Engineer: The target is thioredoxin from Halococcus: MSVTLKDFYADWCGPCKTQDPILEEIEADRDGSVEFEKIDVDEDQETANEYQVRSIPTLVVENDDGVVERFIGVTQRDEIESALDEAGA

The starting minibinder is: SRAEAPELSPEQIEDLNAIIQYFEEKFDAILDEADDEELSNELIGIFYKATSDAWWKFAAGEIDLEEIRELFEAILEEAEEKIEESKQ

Predicted complex (target, then binder):
Amino acid sequence: MSVTLKDFYADWCGPCKTQDPILEEIEADRDGSVEFEKIDVDEDQETANEYQVRSIPTLVVENDDGVVERFIGVTQRDEIESALDEAGA
Amino acid sequence: SRAEAPELSPEQIEDLNAIIQYFEEKFDAILDEADDEELSNELIGIFYKATSDAWWKFAAGEIDLEEIRELFEAILEEAEEKIEESKQ
Repeated sequence: MSVTLKDFYADWCGPCKTQDPILEEIEADRDGSVEFEKIDVDEDQETANEYQVRSIPTLVVENDDGVVERFIGVTQRDEIESALDEAGA
Repeated sequence: SRAEAPELSPEQIEDLNAIIQYFEEKFDAILDEADDEELSNELIGIFYKATSDAWWKFAAGEIDLEEIRELFEAILEEAEEKIEESKQ
């Protein structure tokens, strides 16, 4: 099962800066089993609209079957890890 | 105050996230009435910045949850006005 975490962010977004180190630690621990994709909503409005993102940070965990979970706002490590496990990572 | 992101308790994060989600749903309904993709993207950008600002101010103790609701209500009313104006 291919697992992707999409991180919707912008450079001016303060709460996104709180989210970033949490994601970096998870990525380091996952040893390449999850594709972490950063999507700048100012540069890629089309993808943000496709996922109906209205606020940032927003995290979307998805696998080959589709979206597994969506997180609005700063999300803690335990919640993200649980979603990644559910997705098959 | 802090140069980085504010620190909120898990309960405060859940409360603020719930309010943001509630207003996202109302905002989506408003956007469905827009015929102009460029205007829609502009309004979405305004909403993005409002949510970030709400996090900062709430964590700093500058506003409470009721004031955040009032802020978002005003933003949605302005979005409705901009969409109505675009159709004239």

Analyst: Every structure and effect on binding here is a model's prediction, with no experiment behind it.

Engineer: Would T51Q/W56L, both in the binder's second helix, bind better or worse than the starting design?

Analyst: Better, by prediction, so it becomes the template. Thr51 only rests against target Ser55, while the longer Gln51 also hydrogen-bonds to it and to the target's Arg54 backbone. Leu56 keeps the tryptophan's contact with target Gly14 but loses Pro15. The new bonds are a plausible cause, though neither mutation is tested alone.

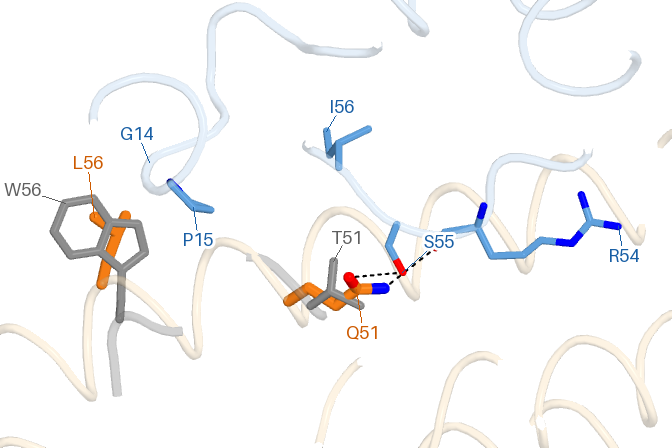
T51Q/W56L near target Gly14, Pro15, Arg54 and Ser55, with old side chains gray, new ones orange and target residues blue. The close-ups each come from a single predicted structure, whose polar contacts are dashed; a bond that most other predictions lack is treated as absent in the text.

Engineer: Does I13W/E24L/E37N/S52I disrupt association with the target?

Analyst: Yes, severely in the prediction, which finds no reliable pose. In the template's first helix, Ile13 lies against target Val74 and Glu24 hydrogen-bonds to target Ser55. In the second, Glu37 grazes target Asn49 and Ser52 bonds to the target's Gly14 backbone. Leucine and isoleucine side chains cannot make those bonds, but the blame could lie with any of the mutations.

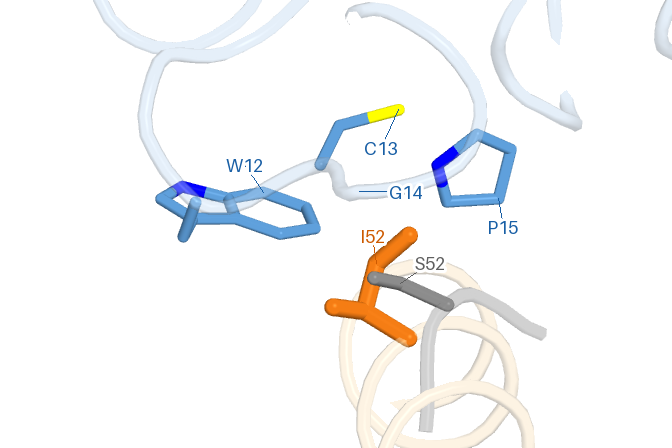
S52I beside target Trp12, Cys13, Gly14 and Pro15.

Engineer: After Q51W alone, how well does the binder bind?

Analyst: Far less well, the model suggests, with no dependable placement. Tryptophan probably cannot reproduce the glutamine's hydrogen bonds to target Arg54 and Ser55, and its bulk may fit poorly there.

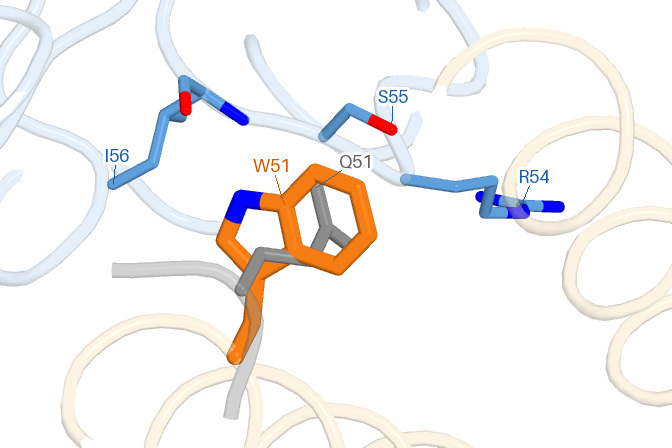
Q51W laid onto the earlier design's pose, beside target Arg54, Ser55 and Ile56.

Engineer: Does F47Q/Y48P, in the second helix, outperform the template?

Analyst: No, it is predicted to fall far short, and its pose is uncertain. Phe47 only brushes target Arg54, but Tyr48 nestles among target Trp12, Val41 and Val53 through Ile56, bonding to the Val53 backbone. Proline removes that ring and tends to break helices, making it the likelier culprit.

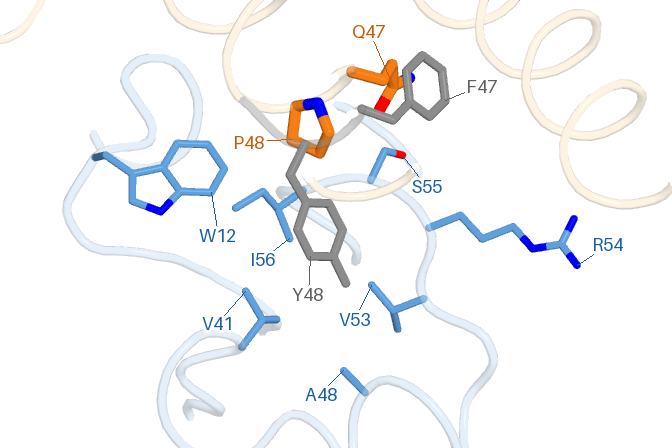
F47Q/Y48P near target Trp12, Val41 and Val53 through Ile56.

Engineer: What would you expect G45K/K49R to do to binding strength?

Analyst: Probably strengthen it, and this candidate is the new template. Lys45 just reaches target Gln45, where glycine had no steady contact, and Arg49 lies against target Trp12 as lysine did. Binder Gln51 loses its bond to target Ser55. These contacts hardly explain the gain, though replacing glycine may steady the second helix.

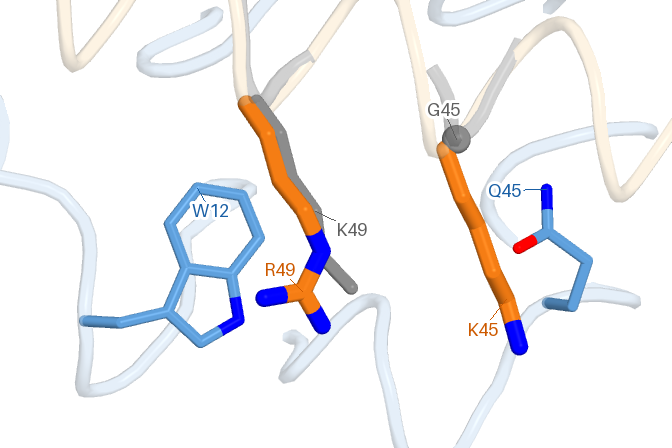
G45K/K49R beside target Trp12 and Gln45.

Engineer: Does N17S/F47D enhance binding?

Analyst: No, predicted binding drops sharply and no convincing pose emerges. Asn17, in the first helix, sits against target Gly73 and bonds to the target's Val74 backbone, which serine may be too short to reach. Asp47 also puts a charge where an aromatic ring may support the binder's fold.

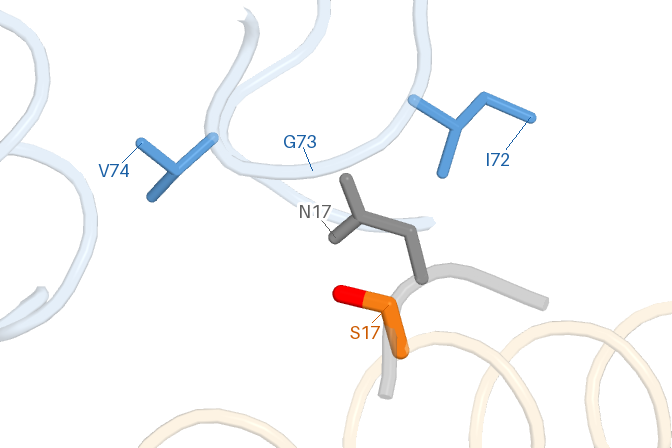
N17S beside target Ile72, Gly73 and Val74.

Engineer: Would R2W/I44K bind better or worse than the template?

Analyst: Far worse, according to the model, which cannot settle on a pose. Arg2, in the binder's opening loop, has no steady target contact. Ile44, in the second helix, lies against target Arg54, so I suspect the lysine, which swaps a hydrophobic neighbour for a like charge.

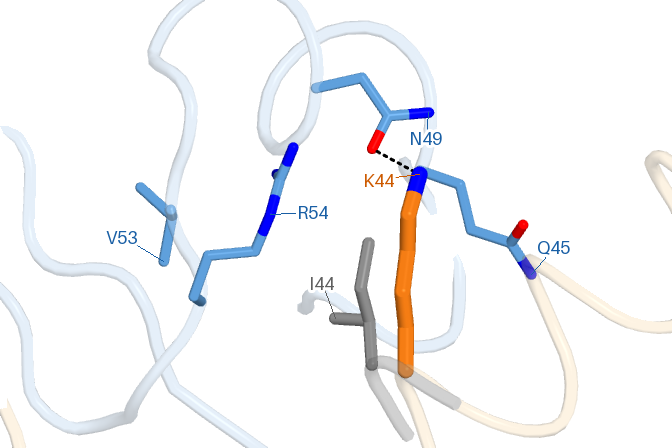
I44K near target Gln45, Asn49, Val53 and Arg54.

Engineer: Does D28M/E37Y disrupt association?

Analyst: Yes, the predicted loss is large. Asp28, in the first helix, forms a salt bridge with target Arg54. Met28 touches that arginine and target Gln52 but offers no charge, and binder Glu24 loses its bonds to target Ser55. Tyr37 skims target Asn49 as glutamate did, so the missing salt bridge seems the stronger explanation.

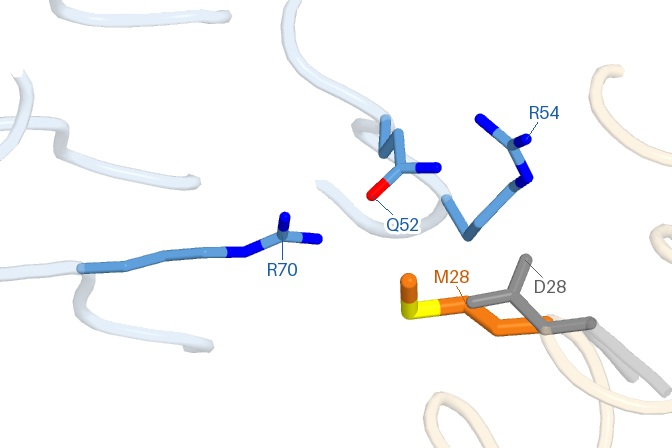
D28M near target Gln52, Arg54 and Arg70.

Engineer: How well does the binder bind after N17M/I44E/W55L/L56Q?

Analyst: Probably far less well, and no pose is trustworthy. The mutations remove Asn17's means of bonding to target Val74, Ile44's hydrophobic surface beside target Arg54, Trp55's broad ring against target Pro15, Thr18 and Val74, and Leu56's nonpolar contact with target Gly14. Their effects cannot be separated.

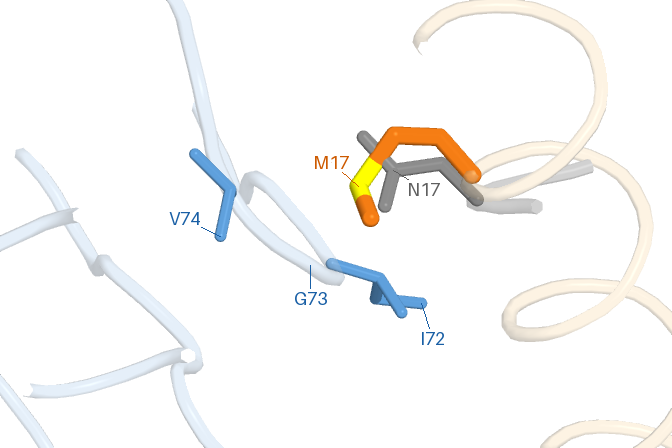
N17M laid onto the earlier design's pose, beside target Ile72, Gly73 and Val74.

Engineer: Is it fair to say E24D outperforms the template?

Analyst: Yes, in the prediction, and it is carried forward. Asp24 still touches target Arg54 and Ile72 and bonds to target Ser55, though it gives up the glutamate's Ser55 backbone bond and salt bridge with target Arg70. Binder Gln21 gains a bond to the target's Ile72 backbone. Binder Gln51 regains target Ser55 and trades the Arg54 backbone for that of Ile56. The shorter acid may let its neighbours settle more favorably.

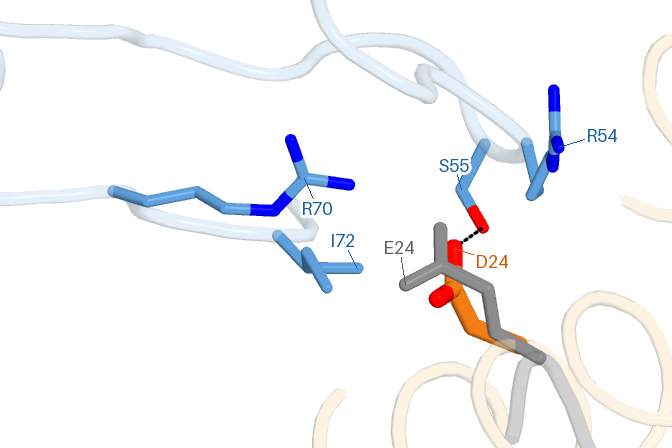
E24D among target Arg54, Ser55, Arg70 and Ile72.

Engineer: What should L31Y/E37F do to binding strength?

Analyst: I expect a large weakening. Tyr31, in the first helix, meets target Arg54 as leucine did. Phe37 loses the glutamate's faint touch on target Asn49, and binder Asn41 no longer rests against target Gln45. The aromatic rings may shift the fit, but such small contact changes leave the size of the drop unexplained.

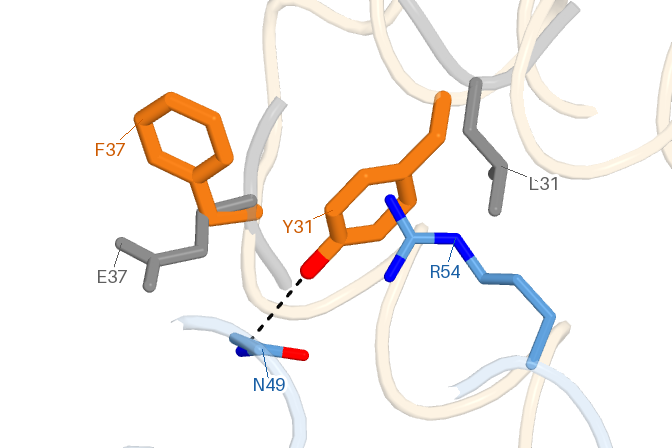
L31Y/E37F near target Asn49 and Arg54.

Engineer: Does D28E/N41H enhance binding?

Analyst: No, it reduces predicted binding. Glu28 preserves the salt bridge to target Arg54, and binder Asp24 adds another. However, Asn41, in the second helix, fits against target Gln45 and hydrogen-bonds to target Asn49, whereas histidine only grazes them. That loss may outweigh the added charge pairing.

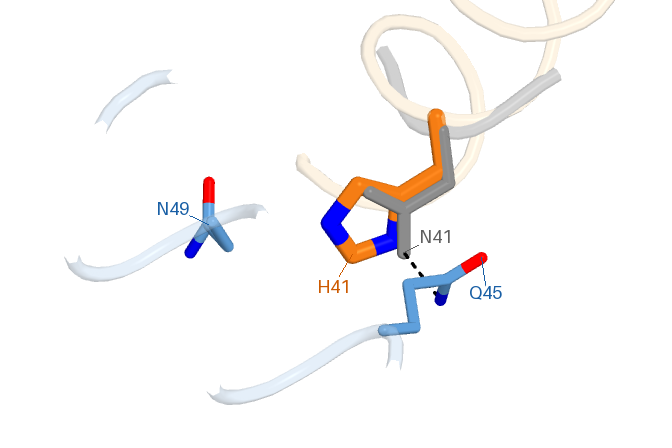
N41H beside target Gln45 and Asn49.

Engineer: Would I20L/Q21M/K45R/S52N bind better or worse?

Analyst: Better, as modelled, making it the template. In the first helix, Leu20 sits more fully against target Ile72, and Met21 stays there without the glutamine's backbone bond. Arg45 still just reaches target Gln45, and Asn52 keeps the serine's contact with target Trp12 and bond to target Gly14. Binder Asp24 exchanges its bond to target Ser55 for a salt bridge with target Arg70. Hydrophobic cover for target Ile72 may help, but no mutation is isolated.

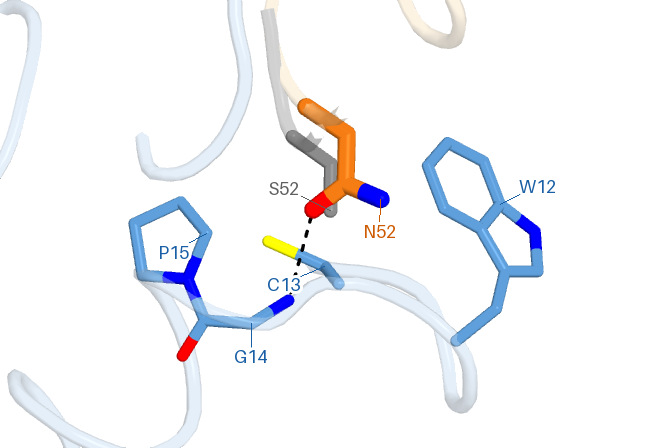
S52N beside target Trp12, Cys13, Gly14 and Pro15.

Engineer: Does F27D/N41Y/R49Y/Q51W disrupt association?

Analyst: Yes, it is predicted to weaken. Asp27, in the first helix, retains little of the phenylalanine's contact with target Arg54. Tyr41 touches target Gln45 and Asn49 without hydrogen bonding, while Tyr49 stays against target Trp12. Trp51 loses the glutamine's bonds and only skims target Pro15 and Ile56. A pose survives, so tryptophan can be accommodated here, apparently at the cost of polar contacts.

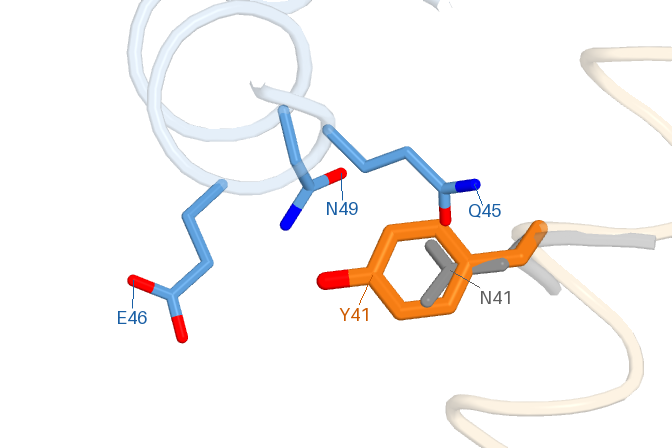
N41Y near target Gln45, Glu46 and Asn49.

Engineer: After L31K, how well does it bind?

Analyst: Much less well, by prediction. Leu31 lies against target Arg54, and lysine brings a positive charge close to it. Binder Asp24 gains a salt bridge to the arginine, but both it and binder Phe27 lose their packing there. Repulsion and lost hydrophobic cover are the likely causes.

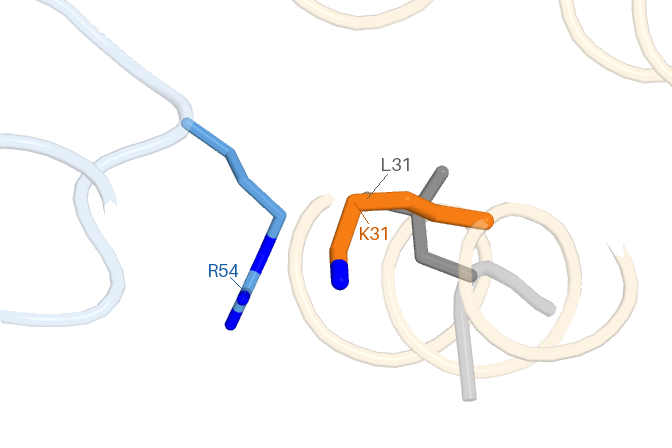
L31K beside target Arg54.

Engineer: Does A5N/R45K/A59G/A60H outperform the template?

Analyst: It is predicted to, and it takes over as template. In the opening loop, where alanine had no steady contact, Asn5 hydrogen-bonds to target Thr18 and the target's Gly14 backbone. Lys45 brushes target Gln45 as arginine did, while positions 59 and 60 in the second helix make no lasting contact before or after. Binder Asp24, Tyr48 and Gln51 gain bonds to target Ser55, Gln45 and Ile56, respectively. The loop's new foothold plausibly contributes.

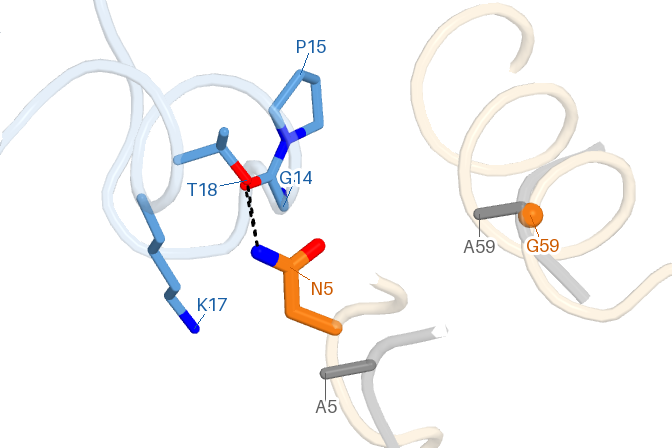
A5N and A59G, with target Gly14, Pro15, Lys17 and Thr18.

Engineer: What do you expect from D24Y/N41D?

Analyst: Much weaker predicted binding. Tyr24 still touches target Arg54 and Ile72 but loses the bond to target Ser55. Asp41 drops the asparagine's contacts with target Gln45 and Asn49, perhaps because it cannot donate a side-chain hydrogen bond. Binder Tyr48 also loses its bond to target Gln45.

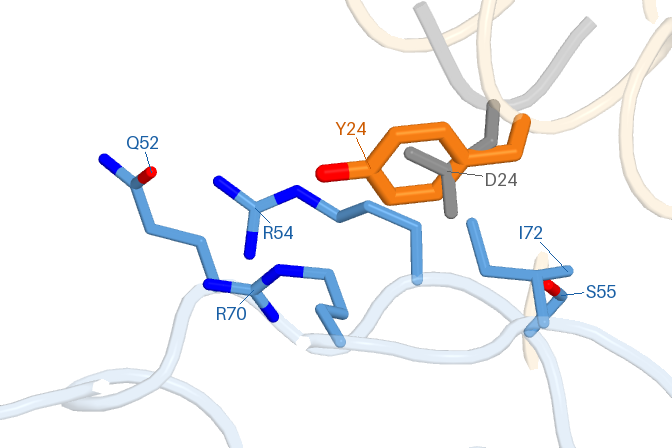
D24Y among target Arg54, Ser55, Arg70 and Ile72.

Engineer: Does P6S/N41L/K45H/W55Y enhance binding?

Analyst: No, the model has it binding less well. Position 6 still makes no steady contact, and His45 gains a bond to target Gln45, but Leu41 loses the bond to target Asn49. Tyr55 keeps target Pro15 while moving from Gly14, Thr18 and Val74 toward Trp12, Cys13 and the Ile56 backbone. Binder Asn5 loses its foothold, so the new contacts seem not to repay the losses.

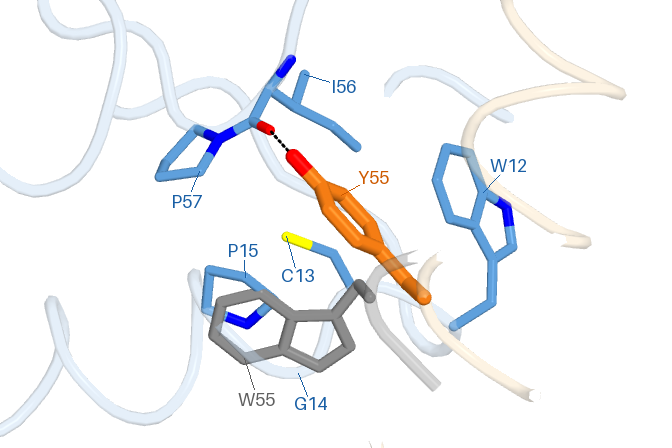
W55Y with the old binder laid onto the new pose, near target Trp12, Cys13, Pro15 and Ile56.

Engineer: Which design is best overall?

Analyst: The template that adds A5N/R45K/A59G/A60H. It has a confidently modelled interface and is predicted to bind far better than the start: SRAENPELSPEQIEDLNAILMYFDEKFDAILDEADDEELSNELIKIFYRAQNDAWLKFGHGEIDLEEIRELFEAILEEAEEKIEESKQ

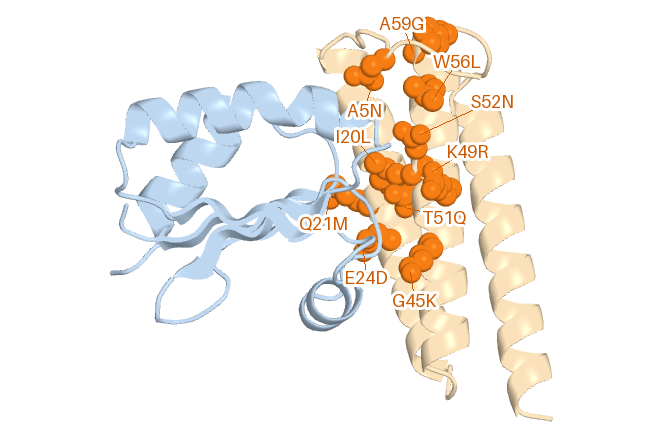
The whole final complex, with the target pale blue, the binder pale orange and side chains that differ from the start as orange spheres.

Engineer: What does this target want from a binder?

Analyst: The predictions favor surrounding target Arg54 with hydrophobic side chains at binder positions 27, 31 and 44 and acids at 24 and 28, with aspartate preferred to glutamate at 24. They favor aromatic anchors, with binder Tyr48 between target Trp12 and Val53 through Ile56, and binder Trp55 against target Pro15 and Val74. Nonpolar side chains at binder positions 13, 20 and 21 suit target Val74 and Ile72.

Amides supply much of the predicted hydrogen bonding: binder Gln51 to target Arg54 through Ile56, Asn41 to target Asn49, Asn17 to target Val74, and Asn5 and Asn52 to target Gly14. Many of these preferences are inferred from combined mutations. The clearest things to avoid are a positive charge beside target Arg54 and tryptophan in place of binder Gln51. More tentatively, the predictions disfavor proline in the second helix, replacing binder Asn41, and trading a hydrogen bond or salt bridge for bulk alone.